Interviewer: The target is the GlcG protein, with this sequence: MKGLTLERADRLASHALAEGGRRGFAPLAVAVLDAGGNTIVAKRGDGAGHLRIAIAEGKAWGALGLGLNTRDIVALSHQIPQFVAALAATSGGRVLPSPGGLILREGEEVLGAIGLSGDTGDNDEICAHAALEAEGLTPLPARF

The starting minibinder is: SNLSEGDIEFLKTKVPRRMLQVLMYLVKANGIDDEDEAFDIVKELGELSGYSEKQAEIIGNFIADNLEEIQGPDLDQFFEDWENS

Structure prediction before any mutation:
């Protein structure tokens, strides 16, 4: 499969969790999805709550489905909350207005997405960015 | 476009610009290149967002009528040009 290999996705996931550990954040869960929205790897850090994998997957999935990082979905939820509620309802709750979901690019090509859950959304996002930096990937630029 | 002057006024004054942008991003991100499919999805989202059936049809037609531009390389420039037209 071109793009995001299991090995690379595993490194991304491990980097994200390691960053949370270094920063003393609450235990995190991470999911890395391919460009088609399929989970390649998911990891639940020791002590992360049982919902955190589903939330991490939803952040990455919803980001890919909308073509927006979840921070942009947060911005949208403040401006047109009924529309965001409609998006969440039609996706089975996988459009999540909380930071920590980033679309991954190499050059201009979307390779997939990473999602983090377990601390605040801002802290989840910090770990996502650290993972991308460690692997030489860039996030989709902010839209809003 | 199949949209009347009144339909265009509705789109520009009663639908948040960012809602129109996100509908275009969603259609592009999901690779929806069939006009009927784009219309159906967008109309449903419009109704769920509180628009009447007729209003949701206008929003759906906007997306469906511009599907080629939405799938093109510079969607943001297309929308800016449309908005300022």
């Amino acid at each position: 499969m071109k793009g995001l290999t299991l090995e690379r996705a595993d490194r991304l996931a491990s980097h994200a969790l390691a960053e949370g550990g270094r920063r003393g954040f609450a235990p995190l869960a991470v999911a890395v999805l391919d460009a088609g929205g399929n989970t390649i790897v998911a990891k639940r850090g020791d002590g992360a709550g049982h919902l955190r994998i589903a939330i991490a997957e939803g952040k990455a999935w919803g980001a890919l489905g909308l073509g927006l990082n979840t921070r942009d979905i947060v911005a949208l939820s403040h401006q047109i909350p009924q529309f965001v509620a409609a998006l969440a309802a039609t996706s089975g709750g996988r459009v999540l207005p909380s930071p920590g979901g980033l679309i991954l690019r190499e050059g201009e090509e979307v390779l997939g997405a990473i999602g983090l859950s377990g601390d605040t959304g801002d802290n989840d996002e910090i770990c996502a960015h650290a993972a991308l930096e460690a692997e030489g990937l860039t996030p989709l630029p902010a839209r809003f | 476009s199949n949209l009347s002057e009144g339909d265009i006024e509705f789109l520009k004054t009663k639908v948040p610009r960012r809602m129109l942008q996100v509908l275009m991003y969603l259609v592009k991100a999901n690779g929806i290149d069939d006009e009927d499919e784009a219309f159906d999805i967008v109309k449903e989202l419009g109704e769920l967002s509180g628009y009447s059936e007729k209003q949701a049809e206008i929003i759906g037609n906007f997306i469906a009528d511009n599907l080629e531009e939405i799938q093109g390389p510079d969607l943001d420039q297309f929308f800016e040009d449309w908005e300022n037209s």

Designer: All the structures and outcomes here come from a predictive model, and none has been tested experimentally.

Interviewer: The first round is p.Asn30Tyr, in the binder's second helix. What happens?

Designer: Predicted affinity falls. Asn30 hydrogen-bonds to the backbone of target Gly65, whereas with tyrosine the model cannot place the binder reliably. The ring may be too bulky for such a close approach to the backbone.

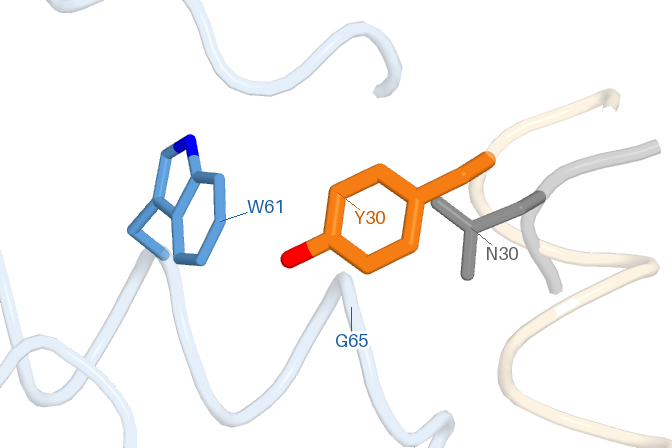
Binder substitution p.Asn30Tyr near target Trp61 and Gly65, with the old side chain gray, the new one orange and target residues blue. Each close-up shows one of several predicted models, with close polar atoms joined by dashes; the text goes by what most predictions agree on, which may be fewer bonds.

Interviewer: What about p.Leu23Lys, in the same helix?

Designer: The modelled interaction gets weaker. Leu23 rests against target Phe83, and the lysine variant has no dependable docking position. A charged group is probably a poor replacement for hydrocarbon beside that ring.

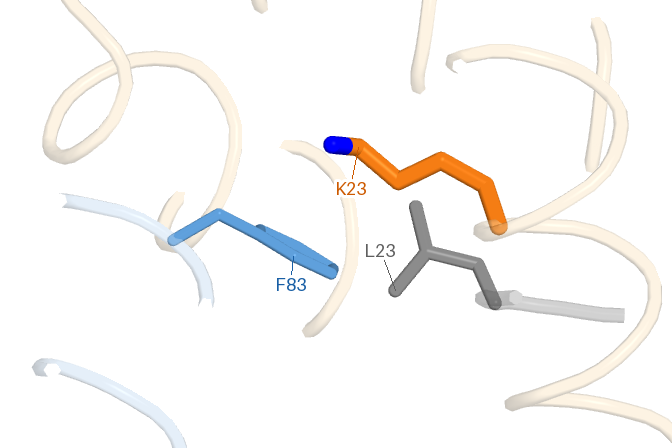
Binder substitution p.Leu23Lys beside target Phe83.

Interviewer: Next, p.Leu48Phe and p.Ser49Leu come together in the third helix.

Designer: That design is less likely to bind, by the model. Leu48 touches target Ala86 and Ser49 touches target Phe83, but with both enlarged the binder's placement becomes uncertain. Crowding is plausible, though neither substitution can be blamed individually.

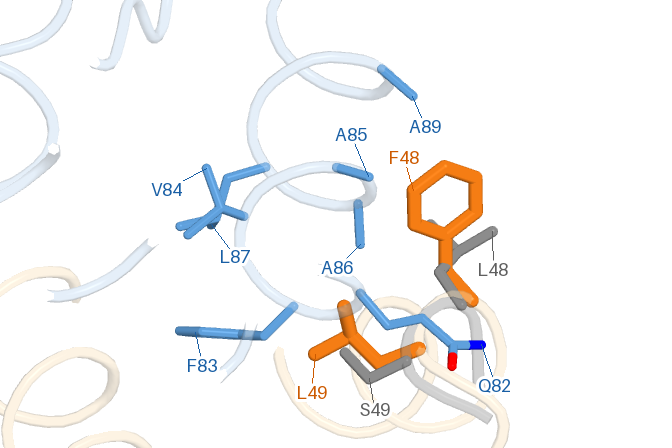
Binder substitutions p.Leu48Phe and p.Ser49Leu, overlaid on the earlier pose, near target Phe83, Ala86 and Leu87.

Interviewer: How does p.Arg18Lys fare, back in the second helix?

Designer: Predicted affinity rises, making this the baseline. Like arginine, lysine hydrogen-bonds to target Gln79 and lies against Gln79 and Phe144, and here it also reaches target Leu76. Its slimmer tip may fit more easily while still donating the hydrogen bond.

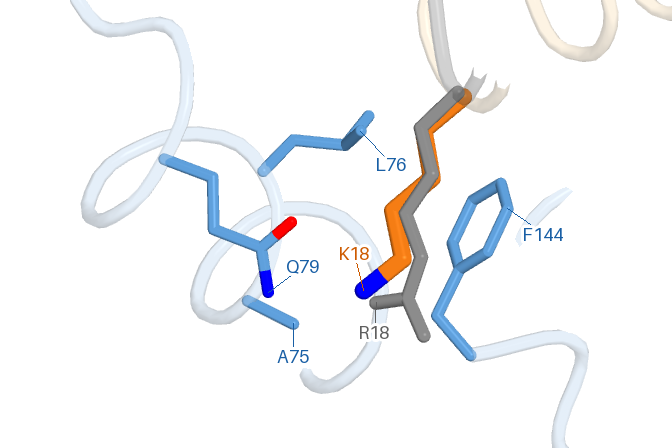
Binder substitution p.Arg18Lys among target Leu76, Gln79 and Phe144.

Interviewer: And p.Leu45Ile, in the third helix?

Designer: The modelled interaction gets stronger, so Ile45 joins Lys18 in the baseline. Leucine meets target Ala86, Leu87 and Thr90, and isoleucine trades Ala86 for Phe83. Branching nearer the backbone seems to suit this hydrophobic patch, even though binder Gln21 loses its packing against target Phe144.

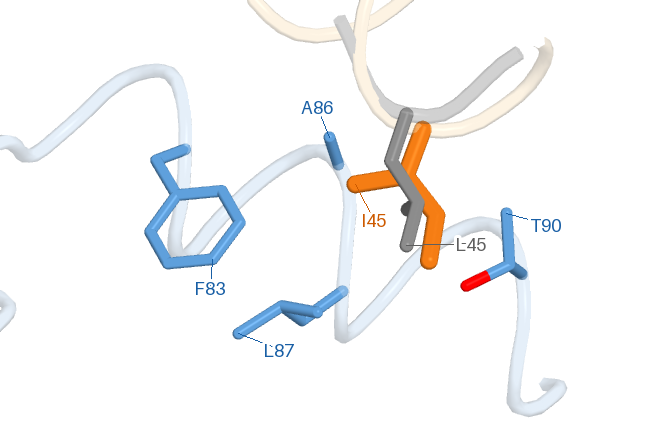
Binder substitution p.Leu45Ile with target Phe83, Ala86, Leu87 and Thr90.

Interviewer: What does p.Gly50Gln do in the loop after that helix?

Designer: It lowers predicted affinity. Gly50 only grazes target Gln82, glutamine finds no lasting partner, and binder Ser49 comes away from target Phe83. The loop may need a backbone shape that glycine adopts more easily.

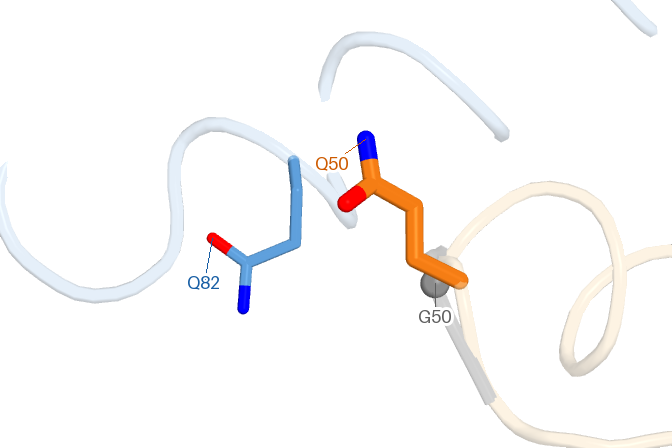
Binder substitution p.Gly50Gln near target Gln82.

Interviewer: Another loop position follows, with p.Pro16Tyr.

Designer: Predicted affinity is essentially unchanged, and the baseline keeps proline. Pro16 sits against target Ile80, while tyrosine touches both Ile80 and Gln79. The wider contact brings no clear benefit.

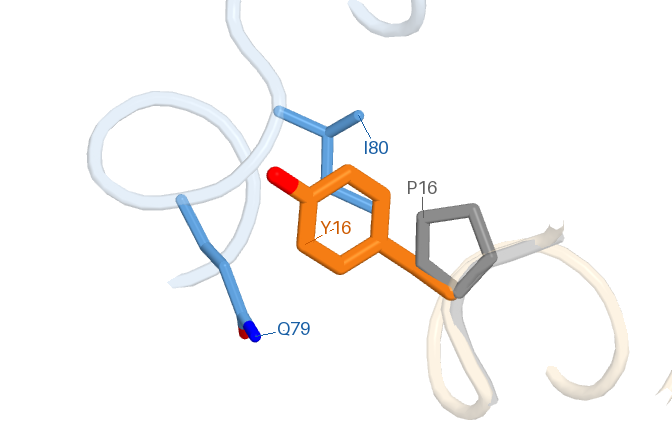
Binder substitution p.Pro16Tyr beside target Gln79 and Ile80.

Interviewer: What comes of pairing p.Lys18Trp with p.Tyr25Gly in the second helix?

Designer: The binder is less likely to bind, by the model. Tryptophan spreads over target Ala75, Leu76, Gln79 and Phe144, but lacks lysine's hydrogen bond to Gln79. Glycine gives up tyrosine's packing on target Leu68 and Arg143 and merely brushes Leu66. Either loss could matter, and this round cannot separate them.

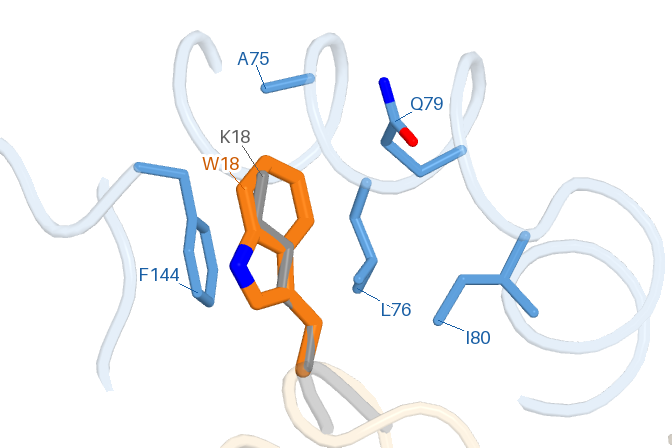
Binder substitution p.Lys18Trp with target Ala75, Leu76, Gln79 and Phe144.

Interviewer: Then come p.Met19Gly in the second helix and p.Glu44Arg in the third.

Designer: Predicted affinity falls sharply. Met19 leans on target Phe83, while glycine hardly reaches Phe83 or Ile80. Glu44 skims target Thr90, and arginine makes no steady contact.

Elsewhere, binder Val22 loses target Leu68, Phe83 and Phe144, although binder Pro16, Lys18 and Gln21 pick up target Phe83, Leu76 and Phe144, respectively. Glycine may loosen the helix and shift its seating, but the pair leaves the cause open.

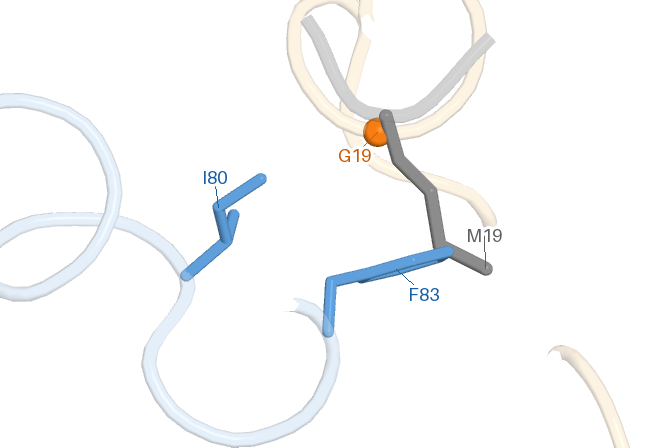
Binder substitution p.Met19Gly near target Ile80 and Phe83.

Interviewer: How about p.Pro16Arg with p.Asn30Arg?

Designer: The modelled interaction gets much weaker. Pro16's contact with target Ile80 and Asn30's hydrogen bond to target Gly65 give way to an arrangement the model is unsure of. Long, charged side chains may suit one or both sites poorly.

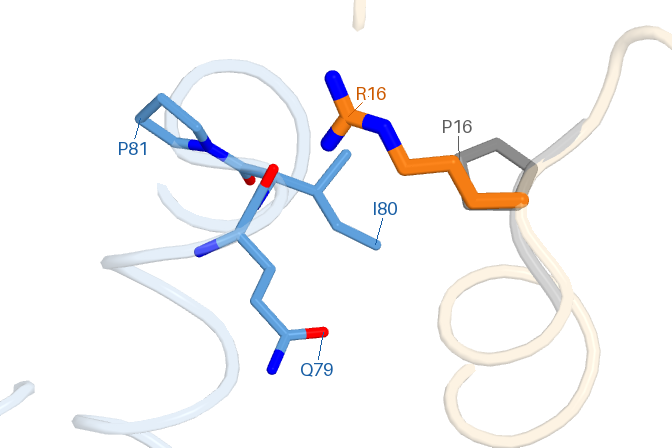
Binder substitution p.Pro16Arg, overlaid on the earlier pose, near target Gln79, Ile80 and Pro81.

Interviewer: What is the result of p.Lys18Phe alone?

Designer: A large fall in predicted affinity. Phenylalanine still lies against target Gln79 and Phe144, but it cannot donate lysine's hydrogen bond to Gln79. That suggests the polar tip matters, and a rigid ring may also fit less well than a flexible chain.

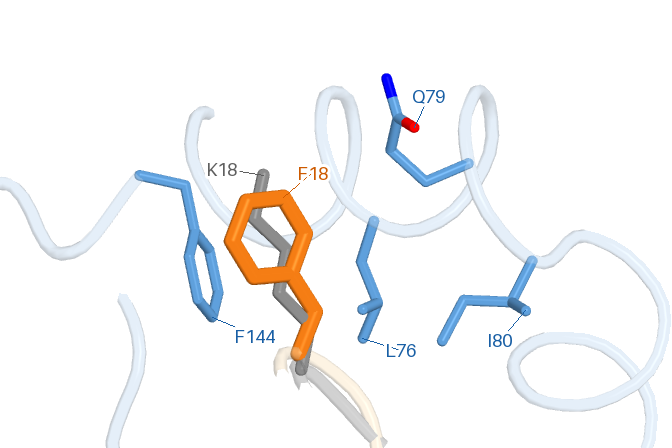
Binder substitution p.Lys18Phe among target Leu76, Gln79, Ile80 and Phe144.

Interviewer: And p.Val22Ile, in the second helix?

Designer: It is far less likely to bind, by the model. Both side chains nestle among target Leu68, Leu76, Phe83 and Phe144, but binder Tyr25 now loses Leu68. The contacts hardly explain so large a drop. Perhaps valine already fills the space, and the extra carbon nudges the helix outward.

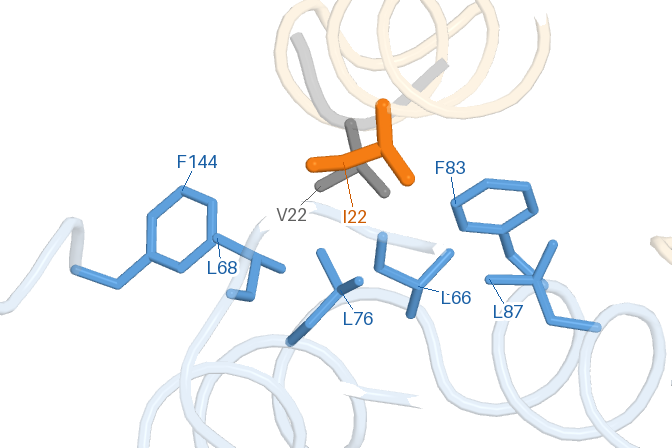
Binder substitution p.Val22Ile surrounded by target Leu68, Leu76, Phe83 and Phe144.

Interviewer: Where does p.Ile45Asn lead?

Designer: To a much weaker modelled interaction. Isoleucine covers target Phe83, Leu87 and Thr90, whereas asparagine leaves the binder without a convincing pose. Its amide is probably too polar for this largely greasy surface.

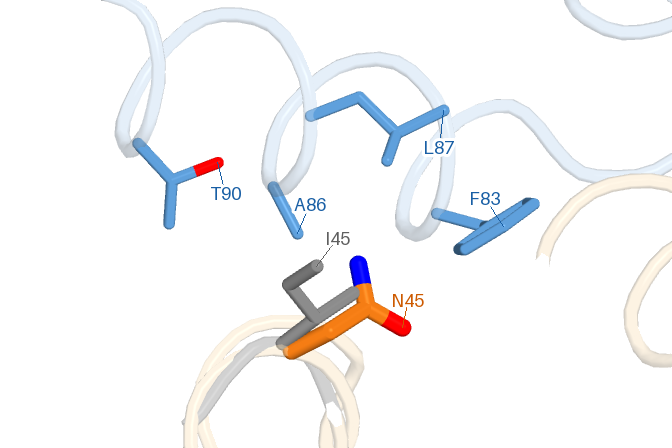
Binder substitution p.Ile45Asn, overlaid on the earlier pose, near target Phe83, Ala86, Leu87 and Thr90.

Interviewer: What about p.Gln21Tyr, in the second helix?

Designer: Predicted affinity drops. Glutamine just brushes target Phe144, and tyrosine does no more with target Arg143. Meanwhile, binder Val22 and Tyr25 both lose target Leu68, so the ring may disturb its neighbours while adding little itself.

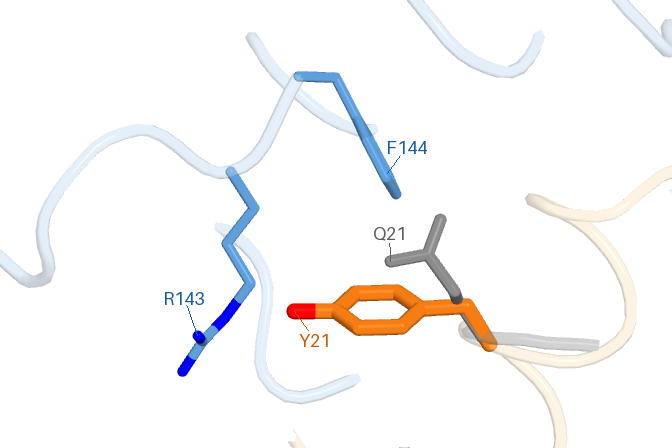
Binder substitution p.Gln21Tyr near target Arg143 and Phe144.

Interviewer: This round returns to binder position 22 with p.Val22Lys.

Designer: The design is much less likely to bind, by the model. Valine's fit among target Leu68, Leu76, Phe83 and Phe144 is replaced by no reliable placement at all. Burying a charge there would be costly, and together with the isoleucine result, this suggests a pocket selective for size as well as chemistry.

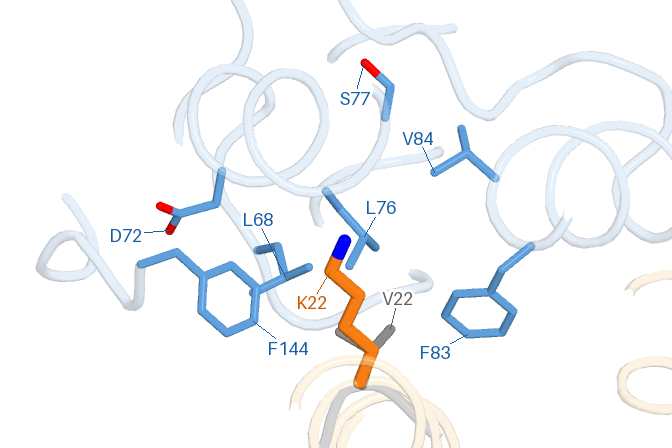
Binder substitution p.Val22Lys, overlaid on the earlier pose, among target Leu68, Leu76, Phe83 and Phe144.

Interviewer: How does p.Lys18Leu compare with the baseline?

Designer: Its modelled interaction is weaker. Leucine keeps the packing against target Gln79 and Phe144 but drops the hydrogen bond to Gln79. The tryptophan and phenylalanine variants lack that bond too, which supports the idea that packing alone is insufficient here.

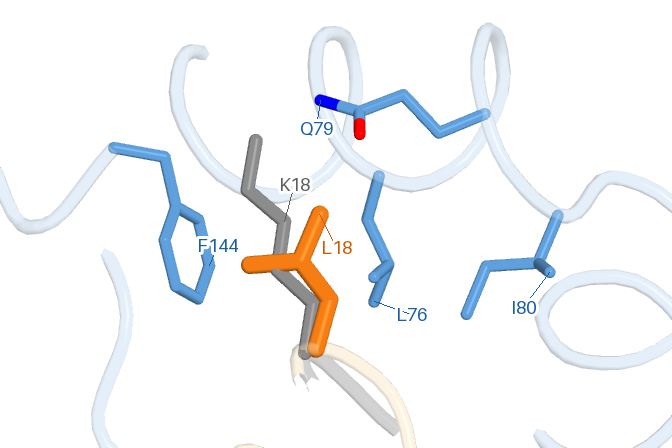
Binder substitution p.Lys18Leu with target Leu76, Gln79, Ile80 and Phe144.

Interviewer: What happens with p.Glu44Arg and p.Leu48Lys together, in the third helix?

Designer: Predicted affinity rises, and both enter the baseline. Lys48 rests on target Ala86 as leucine did, while Arg44 has no stable contact in place of glutamate's faint touch on target Thr90. Those contacts do not explain the gain. The added positive charge might help, but neither substitution can claim the credit alone.

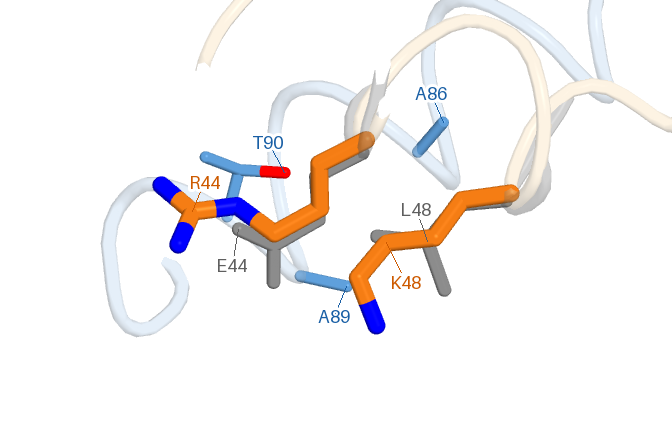
Binder substitutions p.Leu48Lys and p.Glu44Arg near target Ala86, Ala89 and Thr90.

Interviewer: And p.Asn30Gln?

Designer: Predicted affinity holds about level, so the baseline retains asparagine. Glutamine makes the same hydrogen bond to the backbone of target Gly65. Either amide seems acceptable, in contrast to tyrosine.

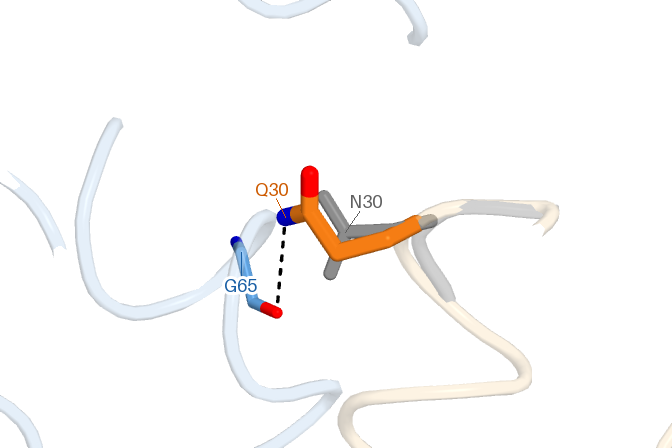
Binder substitution p.Asn30Gln beside target Gly65.

Interviewer: Which design comes out best overall?

Designer: The one carrying p.Arg18Lys, p.Glu44Arg, p.Leu45Ile and p.Leu48Lys. Its predicted affinity is far above that of the starting design, and the model is confident in its interface.

Its sequence is: SNLSEGDIEFLKTKVPRKMLQVLMYLVKANGIDDEDEAFDIVKRIGEKSGYSEKQAEIIGNFIADNLEEIQGPDLDQFFEDWENS

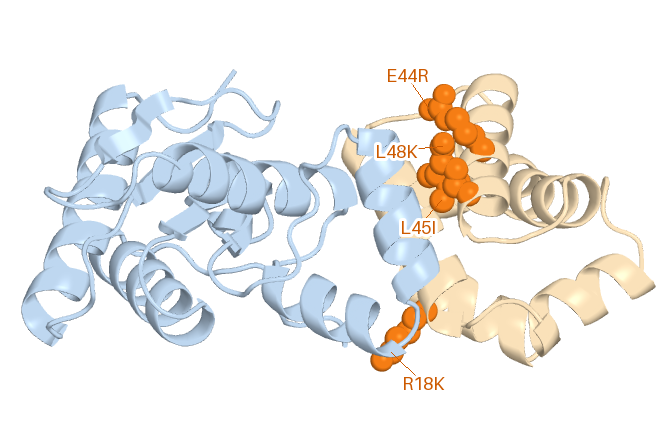
The whole final complex, with the target pale blue, the binder pale orange and side chains that differ from the start shown as orange spheres.

Interviewer: So what does this target want from a binder?

Designer: The predictions favor a close hydrophobic fit around target Phe83. Binder position 22 does best as valine, tucked among target Leu68, Leu76, Phe83 and Phe144. Binder Met19, Leu23 and Ser49 also meet Phe83, and isoleucine is preferred at position 45, where it spans target Phe83, Leu87 and Thr90. Binder Pro16, Tyr25 and Leu26 extend the packing to target Ile80, Leu68 and Leu66, respectively.

Around that core, the model favors lysine at binder position 18, hydrogen-bonding to target Gln79, and an amide at position 30 for the backbone of target Gly65. Arg44 and Lys48 are favored as a pair. Binder Asp76 forms a salt bridge with target Arg143, though no round probes its importance.

The predictions argue against lysine at binder positions 22 and 23, asparagine at 45, purely hydrophobic side chains at 18, tyrosine at 21 or 30, and glutamine in place of Gly50. They also discourage extra bulk at position 22, where even one added carbon sharply lowers predicted affinity.